# Fitting a minibinder to a Nocardia anti-sigma factor

The surface that the binder covers on this Nocardia anti-sigma factor is mostly helical, with acidic side chains lying beside hydrophobic and other polar ones. The binder is a helical miniprotein of 93 residues. All complexes described here are computer models, and the outcomes are predictions drawn from them rather than measurements.

Target sequence: MGVRVPADHRHLTMLRGITETALLLAEFALDEVTDLQVAIDEVVTGLVDAAIDGSTIACDLTVDRGRVAVCVSGTAGTRDVIDRNGLGWHVIRTITGTPIANIGGFDIMSGGYPVSVEFVRETGDRSR

Starting binder: NAPLRDFLRAAEGGEEVMRRLARRPGITAEEHAAAVDRWEREMRRRARGRPGQLSAVEIVKRLMSRAKTEPQSFRAFANLLRRLAERVRRELA

Computed backbone of the complex, before any changes:
């Protein structure tokens, strides 16, 4: 499933609600939903802060038998949108393990840099 | 590494606050916000203007404020803050 919202802090509450509902319907435990929501929120907040005017944030969730893949994407005004040495990335890495960030070259059509962050989480692994 | 040590202190303090809130029945949204604000004031007082501490405080404040005002959410965020602190301790070791 996918959610598209304007890159605007006013729409982040709706994004959070929709993604929370999707994760609960996929039967993730509360702690797992909390972790994933924090990771998504850290990524989305960073992309909104760097977003070019009029752009959108897309959040795609793919659920497959105890596994969720998340892709958050947008269009940034700078190549420096992802700070892999920053504390925000540390939070994302702690939650997801191996997040992948991709930043494309400047896109003349959009007027910005396409950016995505992807990660995967499996249910139930923390309790063992 | 000063930024990681600042984050560790902020996360440890944040975990304590969240876990204390989780043990009290009937915490209100105002009490939740007040506890976060009190923690933030203490963290900023100790930072004395260091830029790395300010980033750490902002991130942990965001986590503490994101919790729903109910015991299960306070516990979930306390557990997250503990895991974040544990990861940083390993990196500093």
């Amino acid at each position: 499933m996918g959610v598209r919202v304007p890159a605007d802090h006013r729409h982040l509450t709706m994004l959070r609600g929709i993604t929370e509902t999707a994760l609960l319907l996929a039967e993730f435990a509360l702690d797992e939903v909390t972790d994933l929501q924090v990771a998504i929120d850290e990524v989305v907040t960073g992309l909104v802060d760097a977003a070019i005017d009029g752009s959108t944030i897309a959040c795609d969730l793919t659920v497959d038998r105890g596994r969720v893949a998340v892709c958050v994407s947008g269009t940034a005004g700078t190549r420096d949108v992802i700070d892999r040495n920053g504390l925000g990335w540390h939070v994302i890495r702690t939650i997801t393990g191996t997040p992948i960030a991709n930043i494309g070259g400047f896109d003349i059509m959009s007027g910005g840099y396409p950016v995505s962050v992807e990660f995967v989480r499996e249910t139930g692994d923390r309790s063992r | 590494n000063a930024p990681l040590r600042d984050f560790l202190r902020a996360a440890e303090g944040g975990e304590e606050v969240m876990r204390r809130l989780a043990r009290r029945p009937g915490i209100t949204a105002e009490e939740h916000a007040a506890a976060v604000d009190r923690w933030e004031r203490e963290m900023r007082r100790r930072a004395r203007g260091r830029p790395g501490q300010l980033s750490a405080v902002e991130i942990v404040k965001r986590l503490m404020s994101r919790a729903k005002t109910e015991p299960q959410s306070f516990r979930a965020f306390a557990n997250l803050l503990r895991r974040l602190a544990e990861r940083v301790r390993r990196e500093l070791a």

Each candidate is made from the baseline, meaning the best design so far, and compared with it. Its edits carry forward only if it becomes the new baseline.

1. What do Leu4Ser and Arg66Asn do, when binder Leu4 grazes target Leu87, and Arg66 lies against target Arg16 and Gln37 while forming a salt bridge with Asp41? Predicted affinity decreases. Ser4 makes no lasting contact, and Asn66 keeps only a hydrogen bond to Asp41. Lost packing may be the cause, though the two edits are not separated.

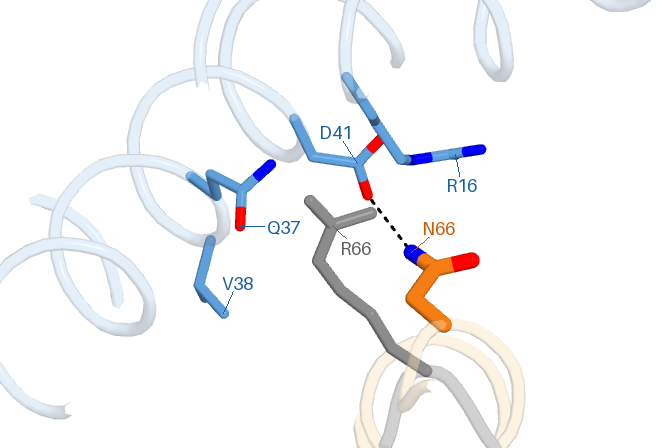
Arg66Asn, with the old side chain in gray, the new one in orange, and target Arg16, Gln37, Val38 and Asp41 in blue. Dashes in these pictures mark polar contacts in a single prediction; the text counts only contacts that most of the models share.

2. How do Ala56Val, Ala76Ile and Phe77Ala fare, given that Ala56 brushes target Leu87, Ala76 meets target Thr34, and Phe77 covers Thr34 and Val38? They are predicted to be severely damaging. No reliable bound arrangement emerges, so new contacts cannot be read. Removing the ring may leave a hollow, while the enlarged alanine positions may crowd their neighbors.

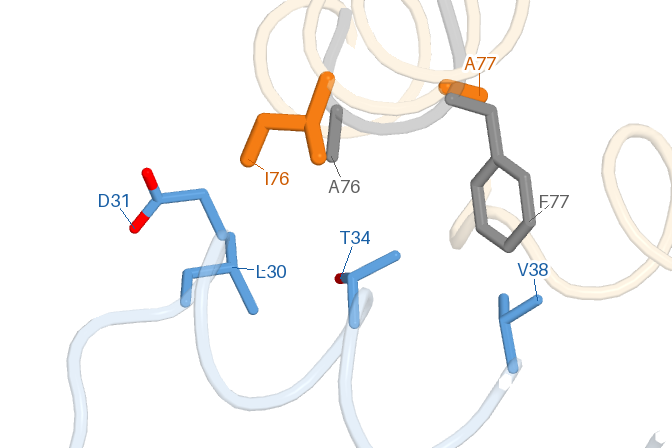
Ala76Ile and Phe77Ala beside target Leu30, Asp31, Thr34 and Val38.

3. What follows from Phe7Val in the binder's first helix, where the ring rests on target Leu87 and His90? The edit is predicted to weaken binding. Val7 reaches only Leu87, and binder Arg87 and Val88 also lose touch with His90, suggesting that a short side chain here unsettles nearby packing.

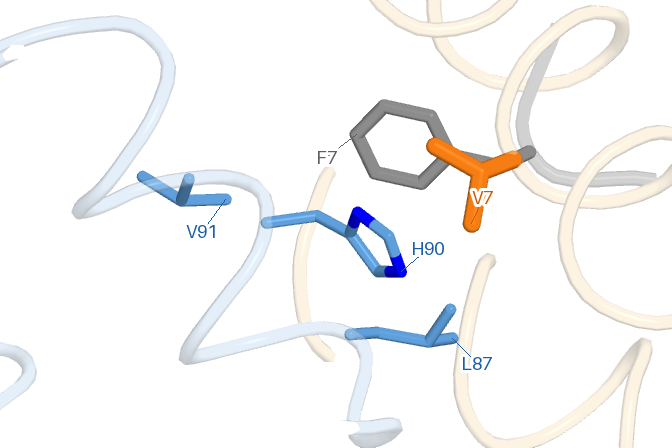
Phe7Val with target Leu87, His90 and Val91.

4. Does Arg87Leu suit the binder's fourth helix, where the arginine lies along target His90 and Thr94? Predicted affinity decreases sharply. The model cannot place this binder with confidence; one possibility is that these two polar residues make poor partners for leucine at this position.

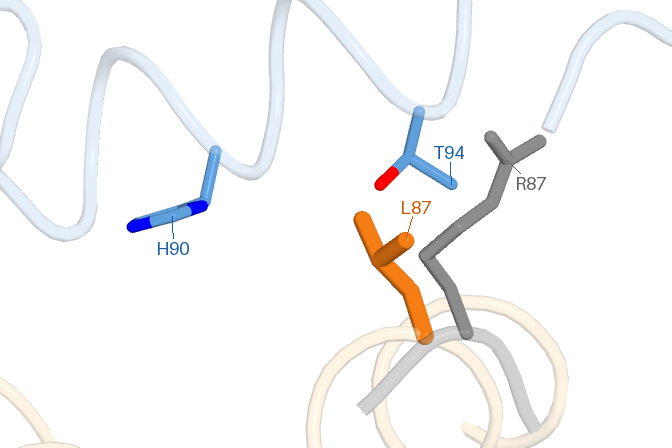
Arg87Leu with target His90 and Thr94.

5. What happens with Leu4Val, Gly52Phe and Ala56Trp, at three binder positions that only skim target Leu87? The candidate underperforms badly in silico. It yields no trustworthy complex, perhaps because two large rings on the third helix need more room than glycine and alanine leave.

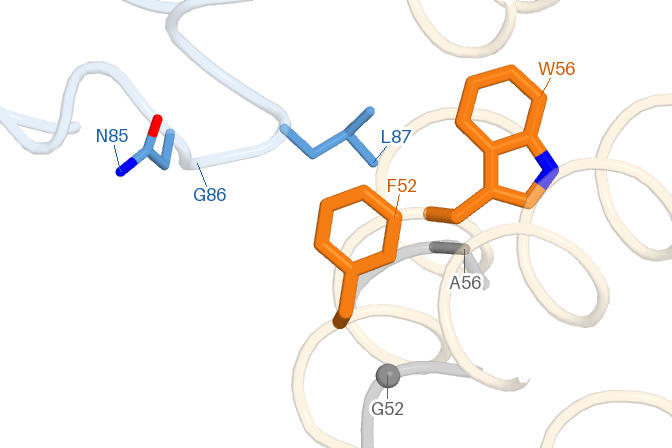
Ala56Trp and Gly52Phe near target Asn85, Gly86 and Leu87.

6. How does Phe7Met fare in place of the ring that touches target Leu87 and His90? It is predicted to be tolerated, with no clear gain, so the baseline stays. Met7 contacts Leu87, while His90 loses binder Val88 but picks up Leu4 and Leu84. A long, flexible side chain may allow compensation that valine does not.

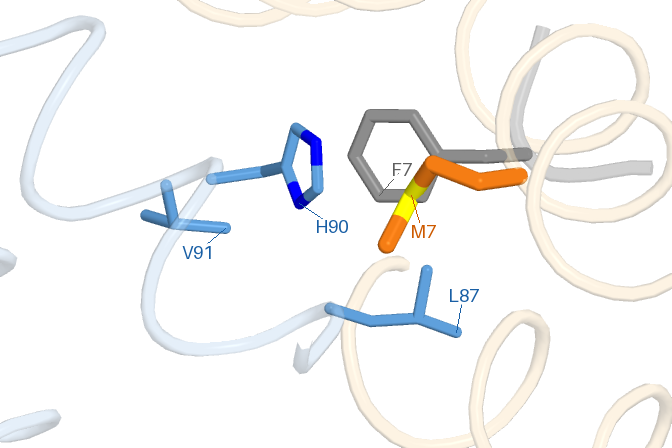
Phe7Met with target Leu87, His90 and Val91.

7. And what of Phe7Thr, at that same contact with target Leu87 and His90? Predicted affinity decreases. Thr7 retains only Leu87, binder Arg87 and Val88 lose His90, and binder Leu84 shifts from target Thr94 to His90. Threonine and valine are both short and branched near the backbone, which suggests that this site needs reach.

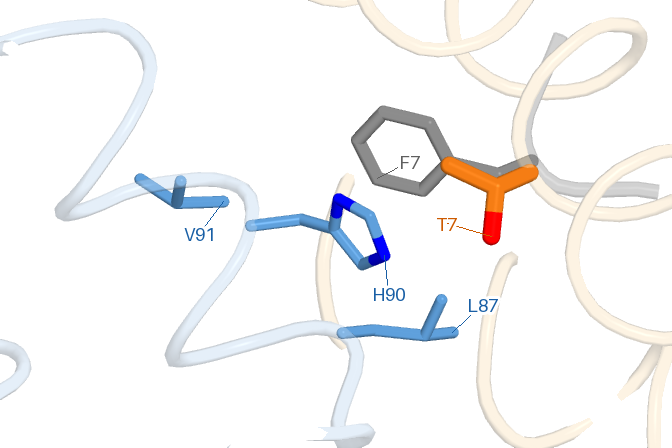
Phe7Thr with target Leu87, His90 and Val91.

8. What comes of pairing Phe77Tyr with Arg87Ser, where Phe77 covers target Thr34 and Val38, and Arg87 meets target His90 and Thr94? Predicted affinity increases greatly, and both edits enter the baseline. Tyr77 keeps the ring's contacts, while Ser87 hydrogen-bonds to His90 and Thr94. Those bonds, which a leucine side chain cannot make, are a plausible reason, although neither edit is tested alone.

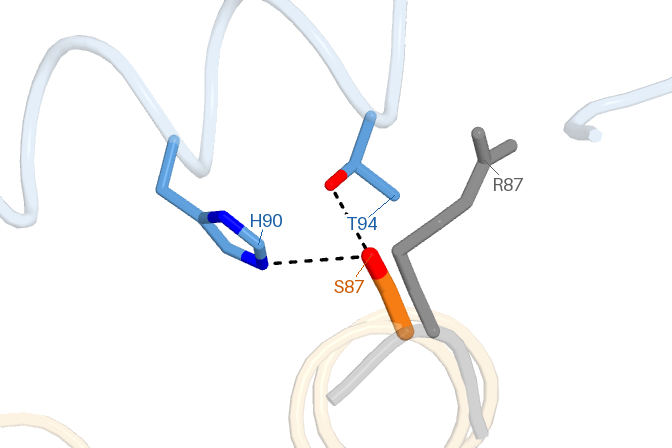
Arg87Ser with target His90 and Thr94.

9. Does Tyr77Met matter, given that the tyrosine sits against target Thr34 and Val38? Predicted affinity is about unchanged, and Tyr77 stays. Met77 touches both residues only lightly, while binder Ala76 gains a contact with target Asp31 that may offset the looser fit.

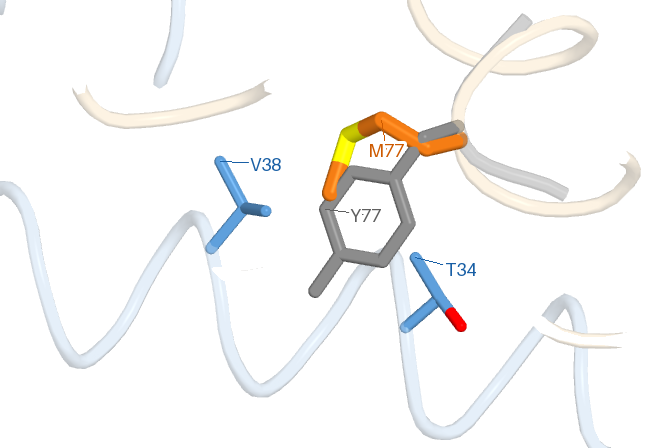
Tyr77Met with target Thr34 and Val38.

10. What does Arg66Leu do on the third helix, where arginine touches target Gln37 and pairs with Asp41, close to the positive Arg16? It is predicted to be advantageous and joins the baseline. Leu66 nestles against target Arg16, Val38 and Asp41. Relief of charge repulsion, together with nonpolar packing that asparagine does not supply, probably outweighs the lost salt bridge.

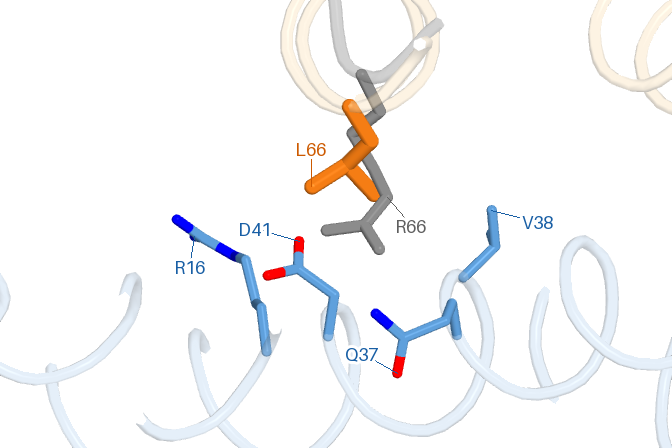
Arg66Leu with target Arg16, Gln37, Val38 and Asp41.

11. How do Lys68Arg, Leu80Met and Val88Ile fare, when Lys68 pairs with target Glu20, Leu80 contacts target Val38 and Ile95, and Val88 meets target His90? Together they are predicted to weaken binding. All those contacts persist, and others appear, including binder Phe7 with His90, so the contacts do not explain the decline.

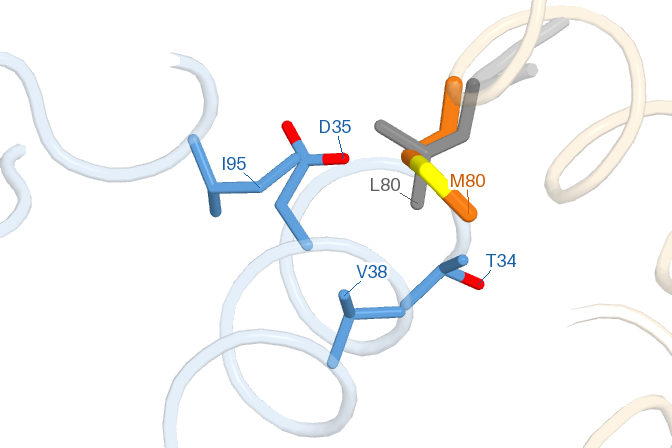
Leu80Met with target Thr34, Asp35, Val38 and Ile95.

12. What about Ser55Leu, Ala76His and Leu80Ile, where Ser55 grazes target Leu87, Ala76 meets target Leu30 and Thr34, and Leu80 spans target Val38 and Ile95? This candidate underperforms in silico. Leu55 settles on Leu87 and His76 adds target Asp31, but Ile80 trades its hydrophobic partners for Thr34, and binder Leu66 loses Val38. Poorer coverage of Val38 may outweigh the additions.

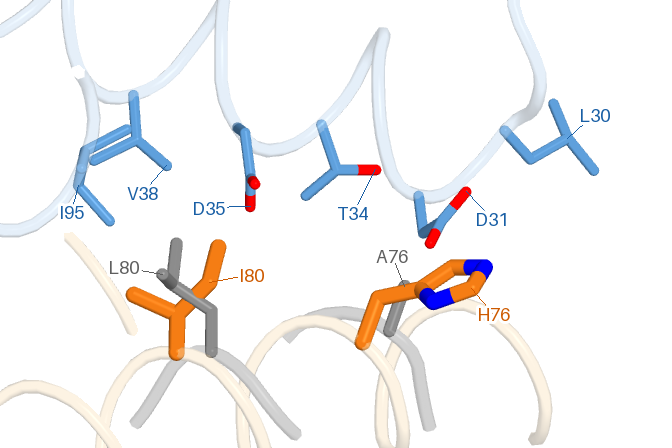
Leu80Ile and Ala76His with target Leu30, Asp31, Thr34, Asp35, Val38 and Ile95.

13. What results from Leu4Tyr, Arg62Phe and Leu66Phe, when Leu4 skims target Leu87, Arg62 pairs with target Glu42 and touches Thr45, and Leu66 contacts target Arg16, Val38 and Asp41? The combination is predicted to be highly damaging. Its placement on the target is uncertain, but losing a salt bridge and setting two rings beside acidic residues could both contribute.

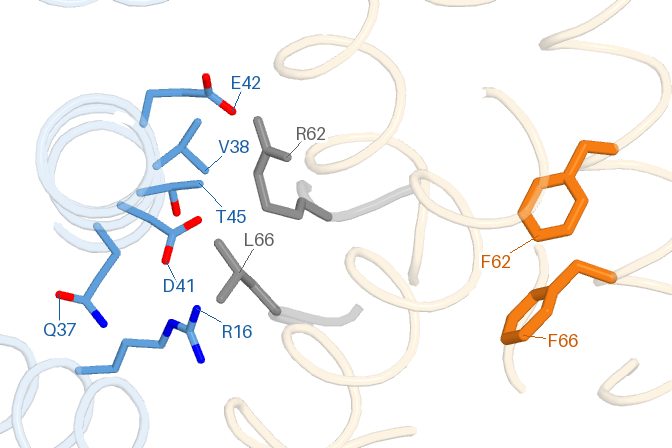
Leu66Phe and Arg62Phe laid onto the earlier design's pose, with target Arg16, Gln37, Val38, Asp41, Glu42 and Thr45.

14. How does Leu66Phe behave alone, replacing the leucine against target Arg16, Val38 and Asp41? Predicted affinity decreases. Phe66 keeps only Arg16, although binder Arg62 gains a salt bridge to Asp41. The site seems to favor leucine's shape over hydrophobic bulk as such.

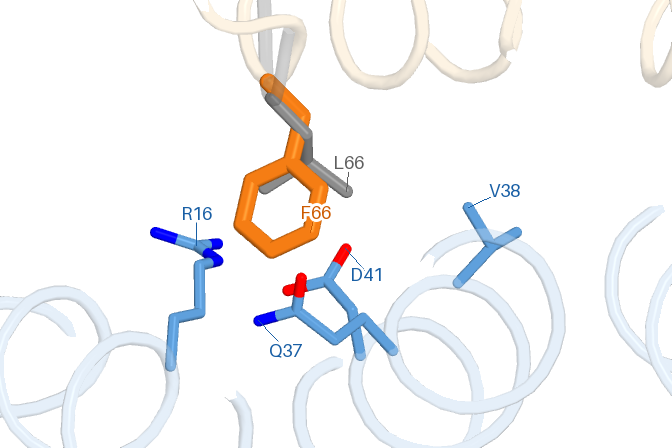
Leu66Phe with target Arg16, Gln37, Val38 and Asp41.

15. With Leu66 now in the binder, what does Tyr77Met do at the ring's contact with target Thr34 and Val38? Again it is predicted to be tolerated, leaving the baseline as it is. Met77 contacts both residues, and binder Ala76 gains target Asp31, so an aromatic ring appears unnecessary here.

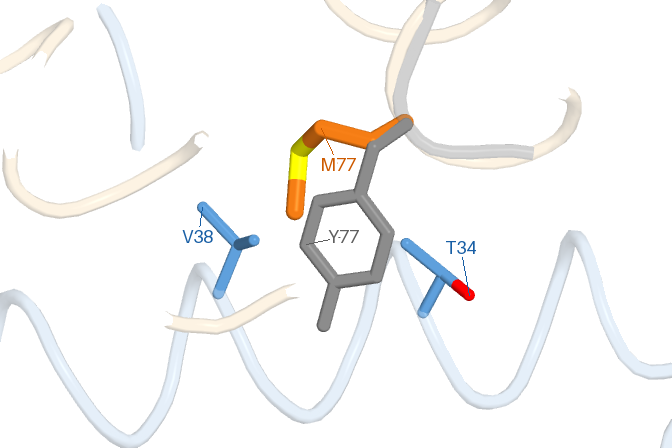
Tyr77Met beside target Thr34 and Val38.

16. Does Thr69Pro make a difference at a binder loop position with no persistent target contact? Predicted affinity holds roughly steady, and Thr69 stays. Pro69 also makes no lasting contact, and the loop apparently accommodates its more rigid backbone.

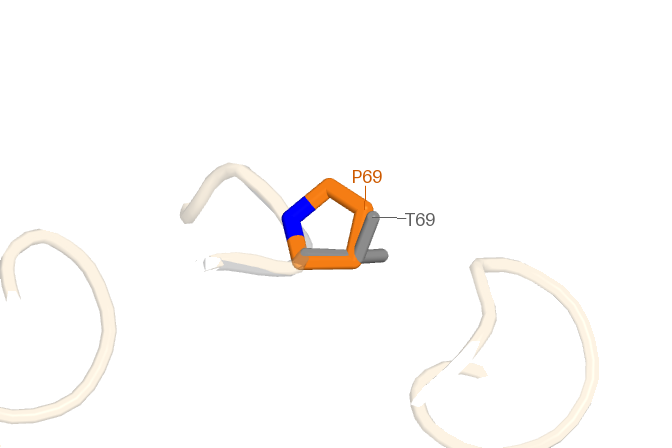
Thr69Pro, with no target residue near enough to draw.

17. What do Ser55Glu, Leu63Met and Tyr77Met do together, where Ser55 brushes target Leu87, Leu63 meets target Val38, and Tyr77 covers target Thr34 and Val38? They are predicted to strengthen binding, and all carry forward. Glu55 rests on Leu87, and both methionines keep their predecessors' partners. Binder Ile59 and Lys68 add packing against target Glu42 and Glu20, respectively, and binder Arg62 adds a salt bridge to Asp41. Since Tyr77Met alone changes little, the gain probably involves one or both of the other edits.

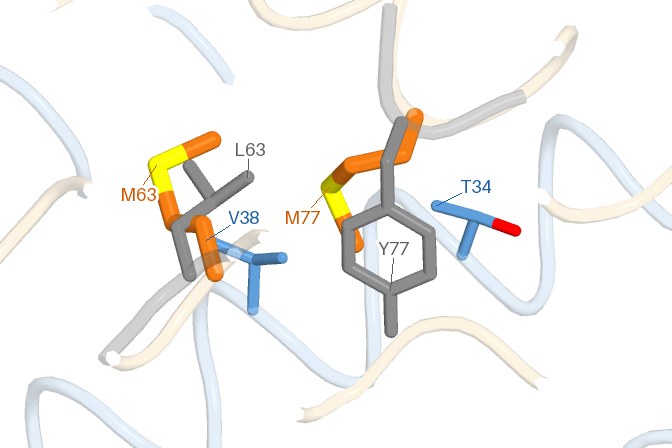
Tyr77Met and Leu63Met with target Thr34 and Val38.

Candidate 17 is the best overall and far outperforms the starting binder in silico, with a confidently modeled interface. Relative to the start, it carries Ser55Glu, Leu63Met, Arg66Leu, Phe77Met and Arg87Ser.

Final binder: NAPLRDFLRAAEGGEEVMRRLARRPGITAEEHAAAVDRWEREMRRRARGRPGQLEAVEIVKRMMSLAKTEPQSFRAMANLLRRLAESVRRELA

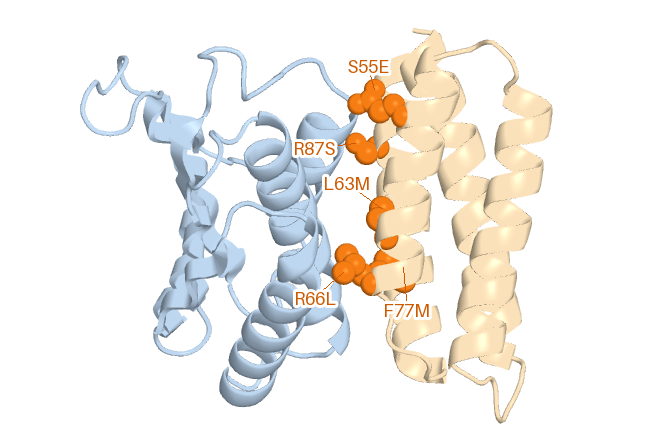
The whole final complex, with the target in pale blue, the binder in pale orange, and side chains that differ from the start as orange spheres.

Against this target, the predictions favor nonpolar side chains gathered around target Val38: methionine at binder position 63, leucine at 66 and 80, and methionine or tyrosine at 77. Nearby, target Leu87 is covered by binder Ile59, Glu55 and a long hydrophobic residue at 7, either phenylalanine or methionine, while binder Leu84 meets target Val91 and Thr94.

Around this packing, the favored design supplies polar partners. Binder Ser87 and Glu91 hydrogen-bond to target Thr94 and His90, respectively. Binder Arg62 pairs with target Asp41 and Glu42, Lys68 with target Glu20, and Arg83 with target Asp35.

The predictions disfavor short branched residues at binder position 7, leucine at 87, and arginine or phenylalanine in place of leucine at 66. Large rings at 52, 56 and 62, alanine at 77, and replacements for Leu80 also warrant caution, though they appear only alongside other edits.